# Reading mutations in a minibinder against a DUF333 protein

The target is a DUF333 domain-containing protein from Chromatiaceae. Its binding site combines helical surfaces with neighboring strands and loops, offering exposed backbone, nonpolar patches and charged side chains.

Target sequence: MKRQTGRWSLAAAMTALAIAPITAQALGPMGVANPASVHCIEQGGTLDIRTRPDGGEYGVCVFEDNRQCEEWALLRGQCPNGGLKITGYDDAAQIYCAITGGQVEMATQTCRSPEGVSCPLEAYFSGRCPAPSMP

The starting design is a four-helix minibinder of 64 residues: NEEIYRAQNESFEGMDDFSLQEMFEPYRNEPGNKEKFLSIMSEDEREVYLELYEKFKRDFYANR

The predicted pose of the binder on its target:
Amino acid sequence: MKRQTGRWSLAAAMTALAIAPITAQALGPMGVANPASVHCIEQGGTLDIRTRPDGGEYGVCVFEDNRQCEEWALLRGQCPNGGLKITGYDDAAQIYCAITGGQVEMATQTCRSPEGVSCPLEAYFSGRCPAPSMP
Amino acid sequence: NEEIYRAQNESFEGMDDFSLQEMFEPYRNEPGNKEKFLSIMSEDEREVYLELYEKFKRDFYANR
Repeated sequence: MKRQTGRWSLAAAMTALAIAPITAQALGPMGVANPASVHCIEQGGTLDIRTRPDGGEYGVCVFEDNRQCEEWALLRGQCPNGGLKITGYDDAAQIYCAITGGQVEMATQTCRSPEGVSCPLEAYFSGRCPAPSMP
Repeated sequence: NEEIYRAQNESFEGMDDFSLQEMFEPYRNEPGNKEKFLSIMSEDEREVYLELYEKFKRDFYANR
């Protein structure tokens, strides 16, 4: 008498629990415009909403071991090991570069994006570089 | 459905330029991400989402 083979139905329940808590309002795709946020929760992370210097918001996927990856970089697979420890960075602009899949150049205070564009850290953090112009 | 529209519209309005740029550049790293996201939506959710997606995409590039 092996009821453990019924564990298959527990996997289905996990998909139903993709609905976020009511306070997050990210109750699956019903009110969510952002597939990267859904992906973060599916990977077992918690979404932490942060604000850029220009007032814009961005989501960071935070895991139980404090690895972090910006949600779109996570969706694209652009963070090592699905997320980075952030202890080696001096400020929020450097962290932003790293968790979006970029590389921080300390000597020049620049971010080299995953696409290979080099930007001053503050311009990258403010969304001015690379310019959002390619449909 | 008015509730779906309002919730999704508020979600789009809360997105900054970085997140919108990442959403509207479909060829960067993960082709088909939009289609994968649509596949987990109900029919009503998809209809509203596609309407808002195209509206916000137009608005995003109209001011650049």

All structures and binding changes described here come from a computational model rather than from experiment. Each round is compared with the parent, the best design so far, and every mutation is in the binder.

## Round 1: S19I and E22Q

What happens when helix 2 trades a serine for isoleucine and a glutamate for glutamine?

Result: Predicted affinity decreases sharply, and the parent stays. Binder S19 grazes target W72, while binder E22 lies against that ring and forms a salt bridge with target R76. The variant has no reliable pose. A branched isoleucine may fit poorly beside the ring, but the two mutations are not separated here.

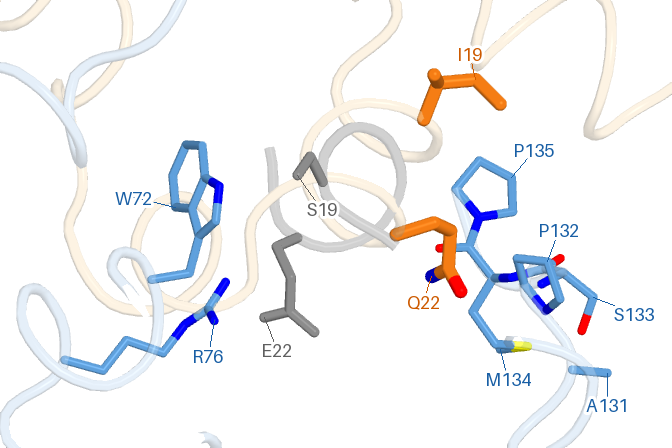
S19I and E22Q are overlaid on the parent's pose near target W72 and R76, with old side chains gray, new ones orange and target residues blue. Here and below, any dashes link polar atoms that lie close in one sampled model; the description keeps to bonds found in a majority of the models.

## Round 2: R28Q and Y61L

How does the design respond to a neutral glutamine in helix 2 and a leucine late in helix 4?

Result: Predicted binding is weaker, so neither mutation is kept. Binder R28 sits near the like charge of target R76 but pairs with target E115, and binder Y61 rests on target P135. The variant cannot be placed with confidence. Losing the salt bridge or the ring against proline may outweigh any relief from repulsion.

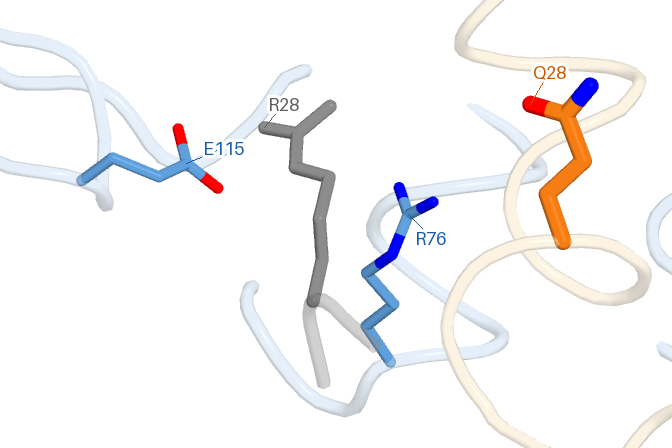
R28Q is overlaid on the parent's pose beside target R76 and E115.

## Round 3: I4S and Y49L

What follows from smaller side chains in helices 1 and 4?

Result: The calculation strongly disfavors the pair, and both are dropped. Binder I4 only brushes target M30, whereas binder Y49 contacts target A33 and hydrogen-bonds to its backbone. Leucine cannot supply that bond, a plausible cost, although no dependable pose emerges to confirm it.

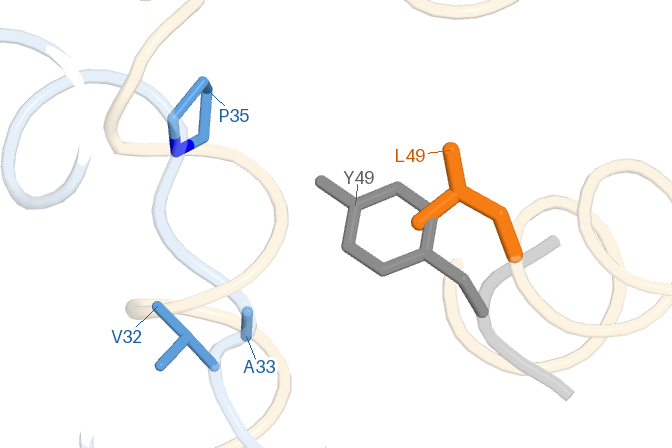
Y49L is shown on the parent's pose with target V32, A33 and P35.

## Round 4: Q8L, N33I and I40K

What if two amides in helices 1 and 3 become nonpolar, and helix 3 also gains a lysine?

Result: Predicted affinity increases, and this variant becomes the parent. Binder L8 gives up glutamine's hydrogen bond to the target M30 backbone, but keeps contact with target G31 and adds A33. Binder I33 retains target L75 and also reaches P35. Binder K40 touches target P29, as isoleucine does, and adds a salt bridge to target E42. Broader nonpolar contact and charge pairing may both help, but their shares are unknown.

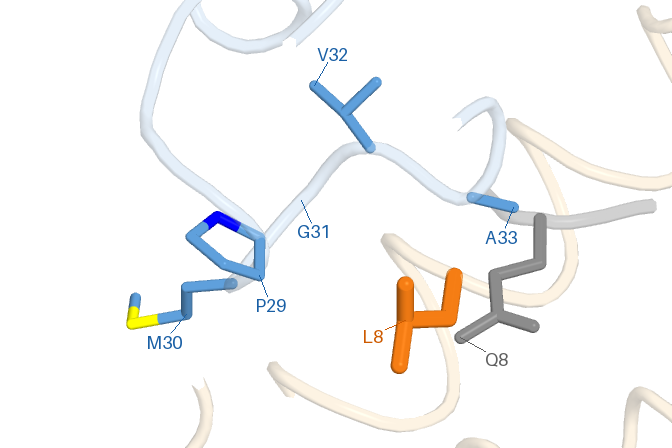
Q8L appears beside the target stretch from P29 to A33.

## Round 5: E22Q

What does removing this helix 2 charge do on its own?

Result: Predicted binding is essentially unchanged, and the parent keeps E22. Binder Q22 preserves the contact with target W72 and the backbone hydrogen bond with target R76, while another hydrogen bond replaces the salt bridge. A neutral polar partner seems sufficient. This points toward S19I as the problem in round 1, though the parent differs.

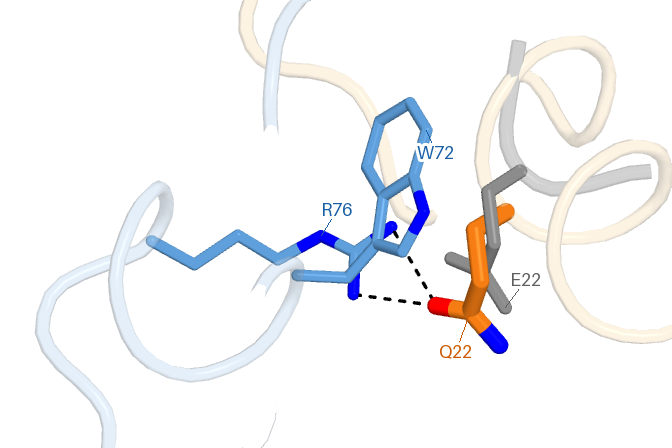
E22Q is shown with target W72 and R76.

## Round 6: S11Y, F18Y and R28Q

How do new tyrosines in helices 1 and 2 fare alongside glutamine at position 28?

Result: The combination is predicted to diminish binding greatly and is set aside. In the parent, binder S11 nestles against target V32 and A33, bonding to the latter's backbone. Binder F18 meets target E70 and W72, and binder R28 meets target R76 and E115. The variant's placement is uncertain, but tyrosine may be too large for the serine's space.

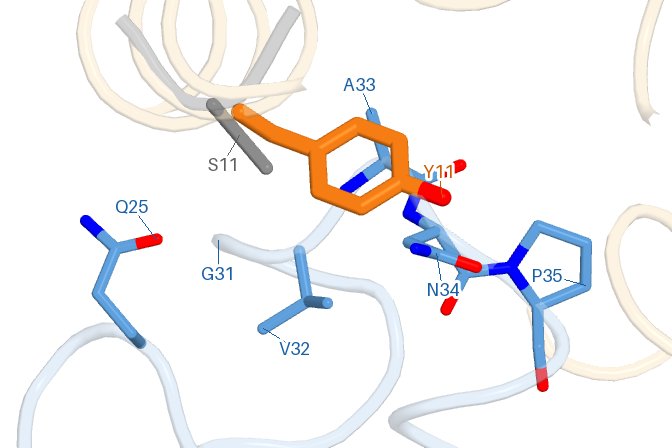
S11Y is laid onto the parent's pose near target V32, A33 and N34.

## Round 7: S11L and F37M

What is the effect of leucine in helix 1 together with methionine in helix 3?

Result: Predicted binding is much weaker, leaving the parent in place. Leucine lacks the hydroxyl that binder S11 offers the target A33 backbone. Methionine replaces the ring of binder F37, which contacts target P29, A33, P35 and V38. No trustworthy pose results, and either loss could matter.

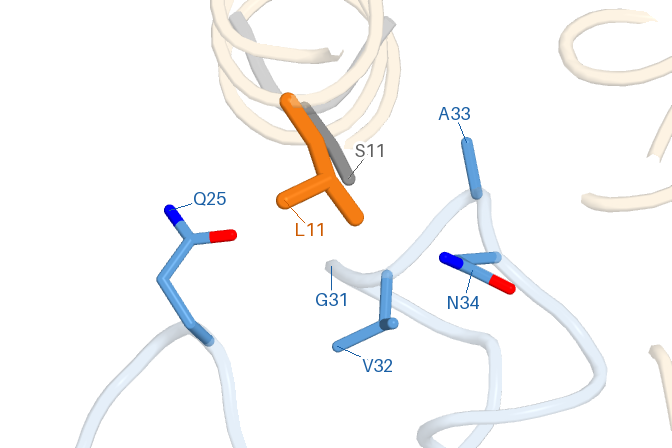
S11L is superimposed on the parent's pose by target G31, V32 and A33.

## Round 8: E45Y

How does an aromatic ring compare with glutamate in helix 4?

Result: The calculation favors tyrosine, which is carried forward. Binder Y45 keeps the contact with target M30 and adds a hydrogen bond to the target G31 backbone. Elsewhere, binder I4 gains target M30, binder F37 loses target P29 and A33, and binder K40 loses target P29. Tyrosine probably suits this spot because its ring can lie against methionine while its hydroxyl reaches the backbone.

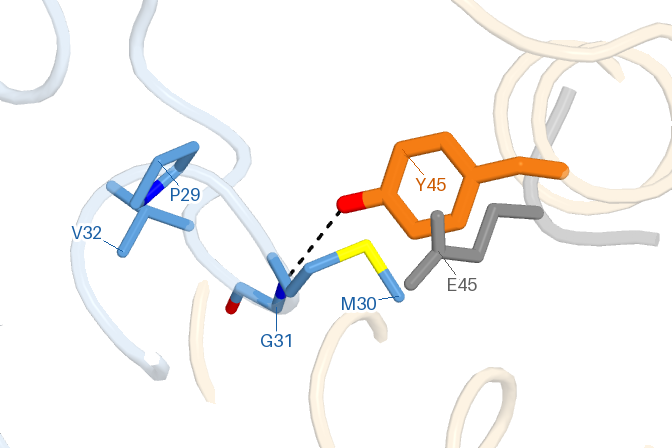
E45Y is drawn with target P29, M30, G31 and V32.

## Round 9: F18H, S19W and F37T

What happens when phenylalanines in helices 2 and 3 turn polar and a helix 2 serine becomes tryptophan?

Result: Predicted affinity decreases, so the parent is retained. Binder residue 18 moves from target W72 to G56. Binder S19 hydrogen-bonds to target N34, E71 and W72, whereas W19 keeps only the E71 bond and leans on target L47 and I49. Binder T37 holds target P35 but loses V38. The whole binder shifts, and its E22 loses target W72 and the R76 salt bridge. The bulky tryptophan may drive this displacement.

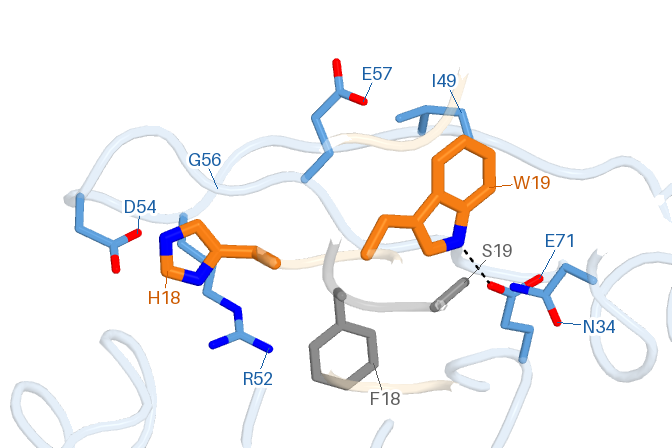
S19W and F18H appear among target N34, I49, G56 and E71.

## Round 10: F12L and Y49M

How do nonaromatic side chains compare with rings in helices 1 and 4?

Result: Predicted affinity decreases steeply, and neither is adopted. Binder F12 and Y49 both press on target A33, with Y49 also bonding to its backbone. The variant finds no convincing pose. As in round 3, the tyrosine's ring and hydroxyl look important, though neither round isolates them.

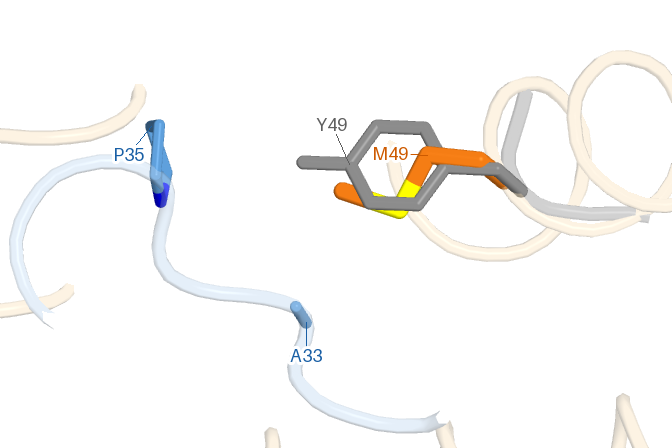
Y49M is placed on the parent's pose next to target A33 and P35.

## Round 11: M15F, M23A and R28K

What comes of a phenylalanine in the first loop, with alanine and lysine in helix 2?

Result: This set is heavily disfavored by the calculation, and the parent stands. Binder M15 contacts target A33 and N34, binder M23 spans target P35 and W72, and binder R28 has a backbone hydrogen bond with target R76. With the new pose unresolved, crowding by the rigid ring and a gap left by alanine are only possibilities.

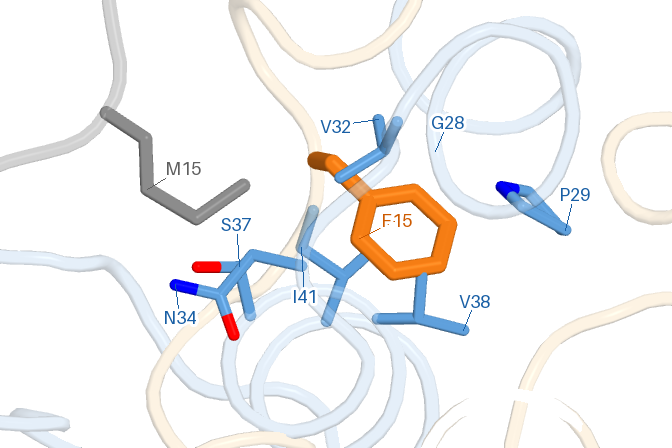
M15F is overlaid on the parent's pose near target V32, N34 and V38.

## Round 12: S19H and R28W

What do two new aromatic side chains do in helix 2?

Result: Predicted binding is far weaker, and both are discarded. The parent's hydrogen bonds link binder S19 to target N34, E71 and W72, and binder R28 to target R76. The variant's contacts are uncertain. Histidine, like isoleucine and tryptophan, may be too big for position 19, although each comes with other mutations.

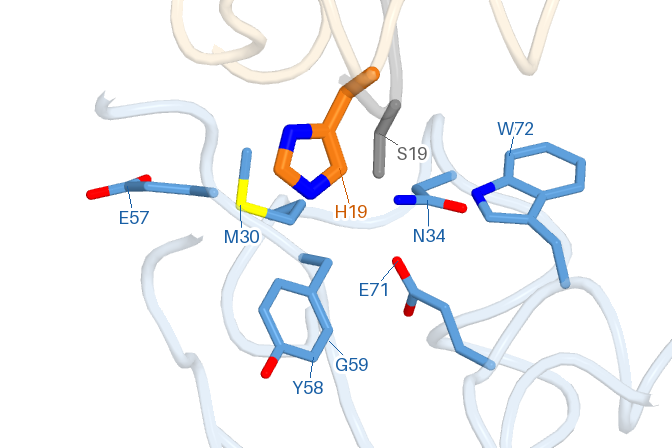
S19H is shown among target N34, E71 and W72.

## Round 13: A7Q, Y27I and E30Q

How does the design fare with glutamines in helix 1 and the second loop, plus isoleucine in helix 2?

Result: The trio is predicted to diminish binding and is not kept. Binder A7 skims target G31 and binder Y27 rests on target S133, but neither replacement makes a lasting contact. Binder Q30 settles against target R76, which glutamate only grazes. The lost tyrosine contact may be the cost, but the contacts give no firm explanation.

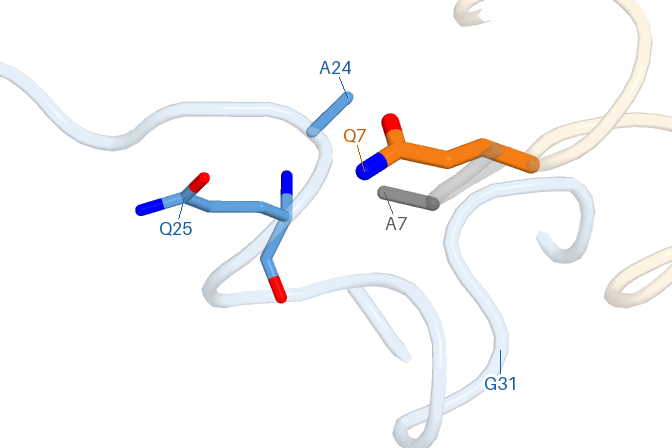
A7Q is drawn near target A24, Q25 and G31.

## Round 14: L8I and F37S

What if leucine in helix 1 becomes its isomer and the helix 3 phenylalanine becomes serine?

Result: A large decrease in predicted affinity leaves the parent unchanged. Binder L8 lies on target G31 and A33, and binder F37 covers target P35 and V38. No reliable pose is found, but serine seems too small and polar to cover that nonpolar patch.

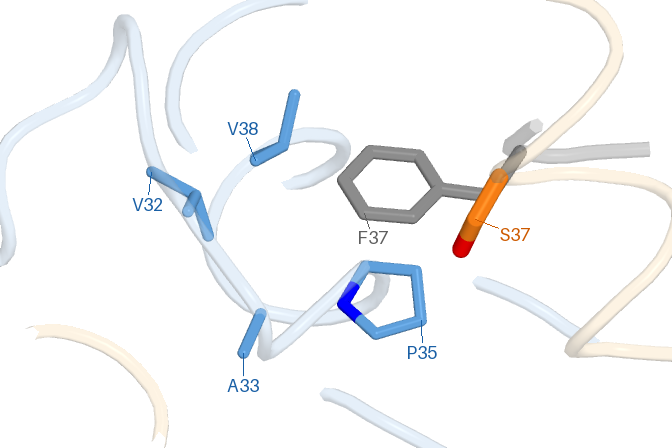
F37S appears with target V32, A33, P35 and V38.

## Round 15: L8V and F37N

What about valine and asparagine at the same positions?

Result: The calculation strongly disfavors these too, and the parent remains. The pose is again uncertain. Valine has less reach toward target G31 and A33, and asparagine offers target P35 and V38 a polar amide. Every replacement of binder F37 accompanies weaker predicted binding, suggesting a need for the ring, though none is tested alone.

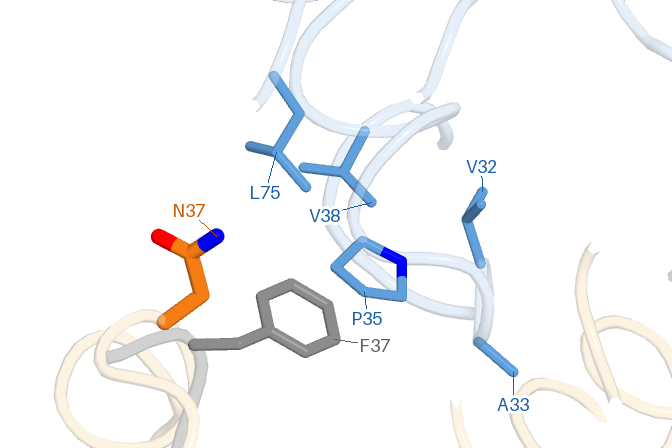
F37N is laid onto the parent's pose near target P35, V38 and L75.

## Round 16: F18Y and P26T

What happens when two helix 2 positions gain hydroxyl groups?

Result: The pair is predicted to boost binding greatly, giving a new parent. Binder F18 contacts target W72, whereas Y18 lies against target R52, Y58 and E70 and hydrogen-bonds to target Y96. Binder P26 has no persistent contact, but T26 touches target W72 and R76 and hydrogen-bonds to the arginine.

Binder D16 also gains a bond to the target E57 backbone, despite their like charges, and binder Y27 reaches target P35. In exchange, binder I4, L8 and S19 lose their links to target M30, A33 and N34, respectively. Both hydroxyls may contribute, and removing proline may relax the helix. F18Y now looks an unlikely cause of the round 6 outcome.

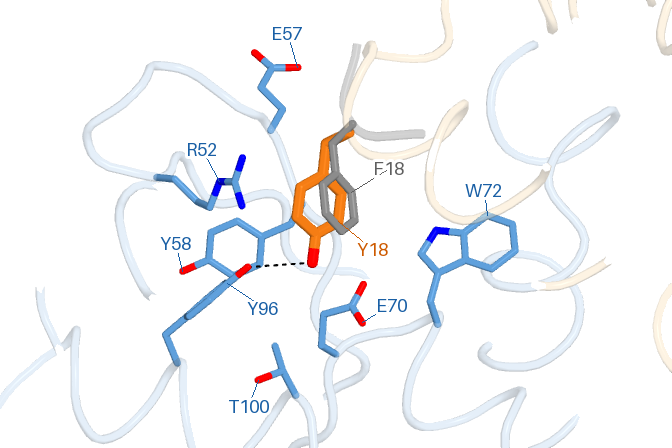
F18Y is shown among target R52, Y58, E70, W72 and Y96.

## Round 17: E25H

How does histidine compare with glutamate at this helix 2 position?

Result: Predicted affinity holds about level, and the parent keeps E25. Binder E25 hydrogen-bonds to target S133, while H25 only brushes target E115 and S133. That bond appears to contribute little.

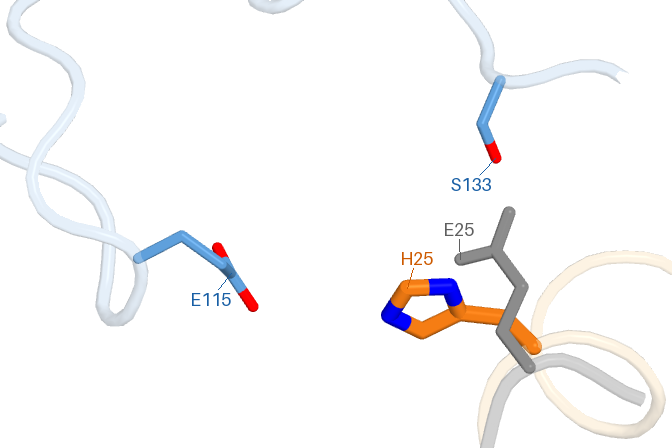
E25H is drawn beside target E115 and S133.

## The resulting design

The best design is the round 16 variant, carrying Q8L, F18Y, P26T, N33I, I40K and E45Y. Its predicted binding is far stronger than that of the start, and its interface is modelled with confidence.

Final sequence: NEEIYRALNESFEGMDDYSLQEMFETYRNEPGIKEKFLSKMSEDYREVYLELYEKFKRDFYANR

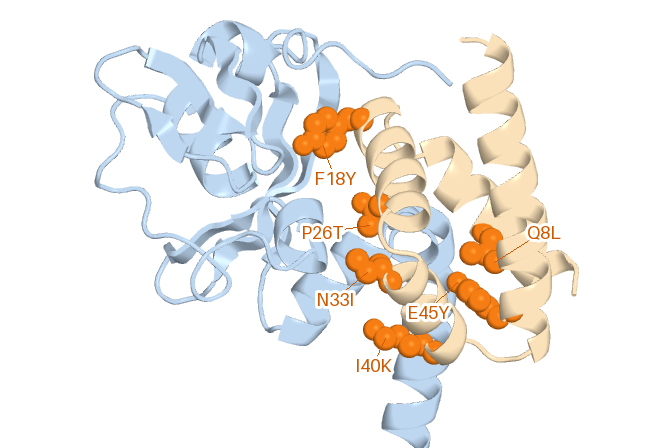
The whole complex shows the target in pale blue and the binder in pale orange, with side chains that differ from the start as orange spheres.

## What this target wants from a binder

Around target A33, the predictions favor hydroxyls that reach the backbone, from a small binder S11 and an aromatic Y49, with nonpolar support from binder F12 and M15. Target P35 and V38 appear to suit a hydrophobic ring at binder position 37.

Along binder helix 2, the calculation favors Y18 and T26 together, combining close packing with hydrogen bonds to target Y96 and R76. It also appears to prefer a small serine at binder position 19 and methionine at 23. The negative charges at binder positions 22 and 25 each seem dispensable.

Nonpolar binder L8 and I33 are favored as a group with K40, which pairs with target E42. Binder Y45 is favored on its own, although neither it nor L8 is among the final model's main contacts.

The predictions argue against enlarging binder S11 or S19 and against removing the rings of binder F37 or Y49. Each of these cautions is an inference from mutations made in combination.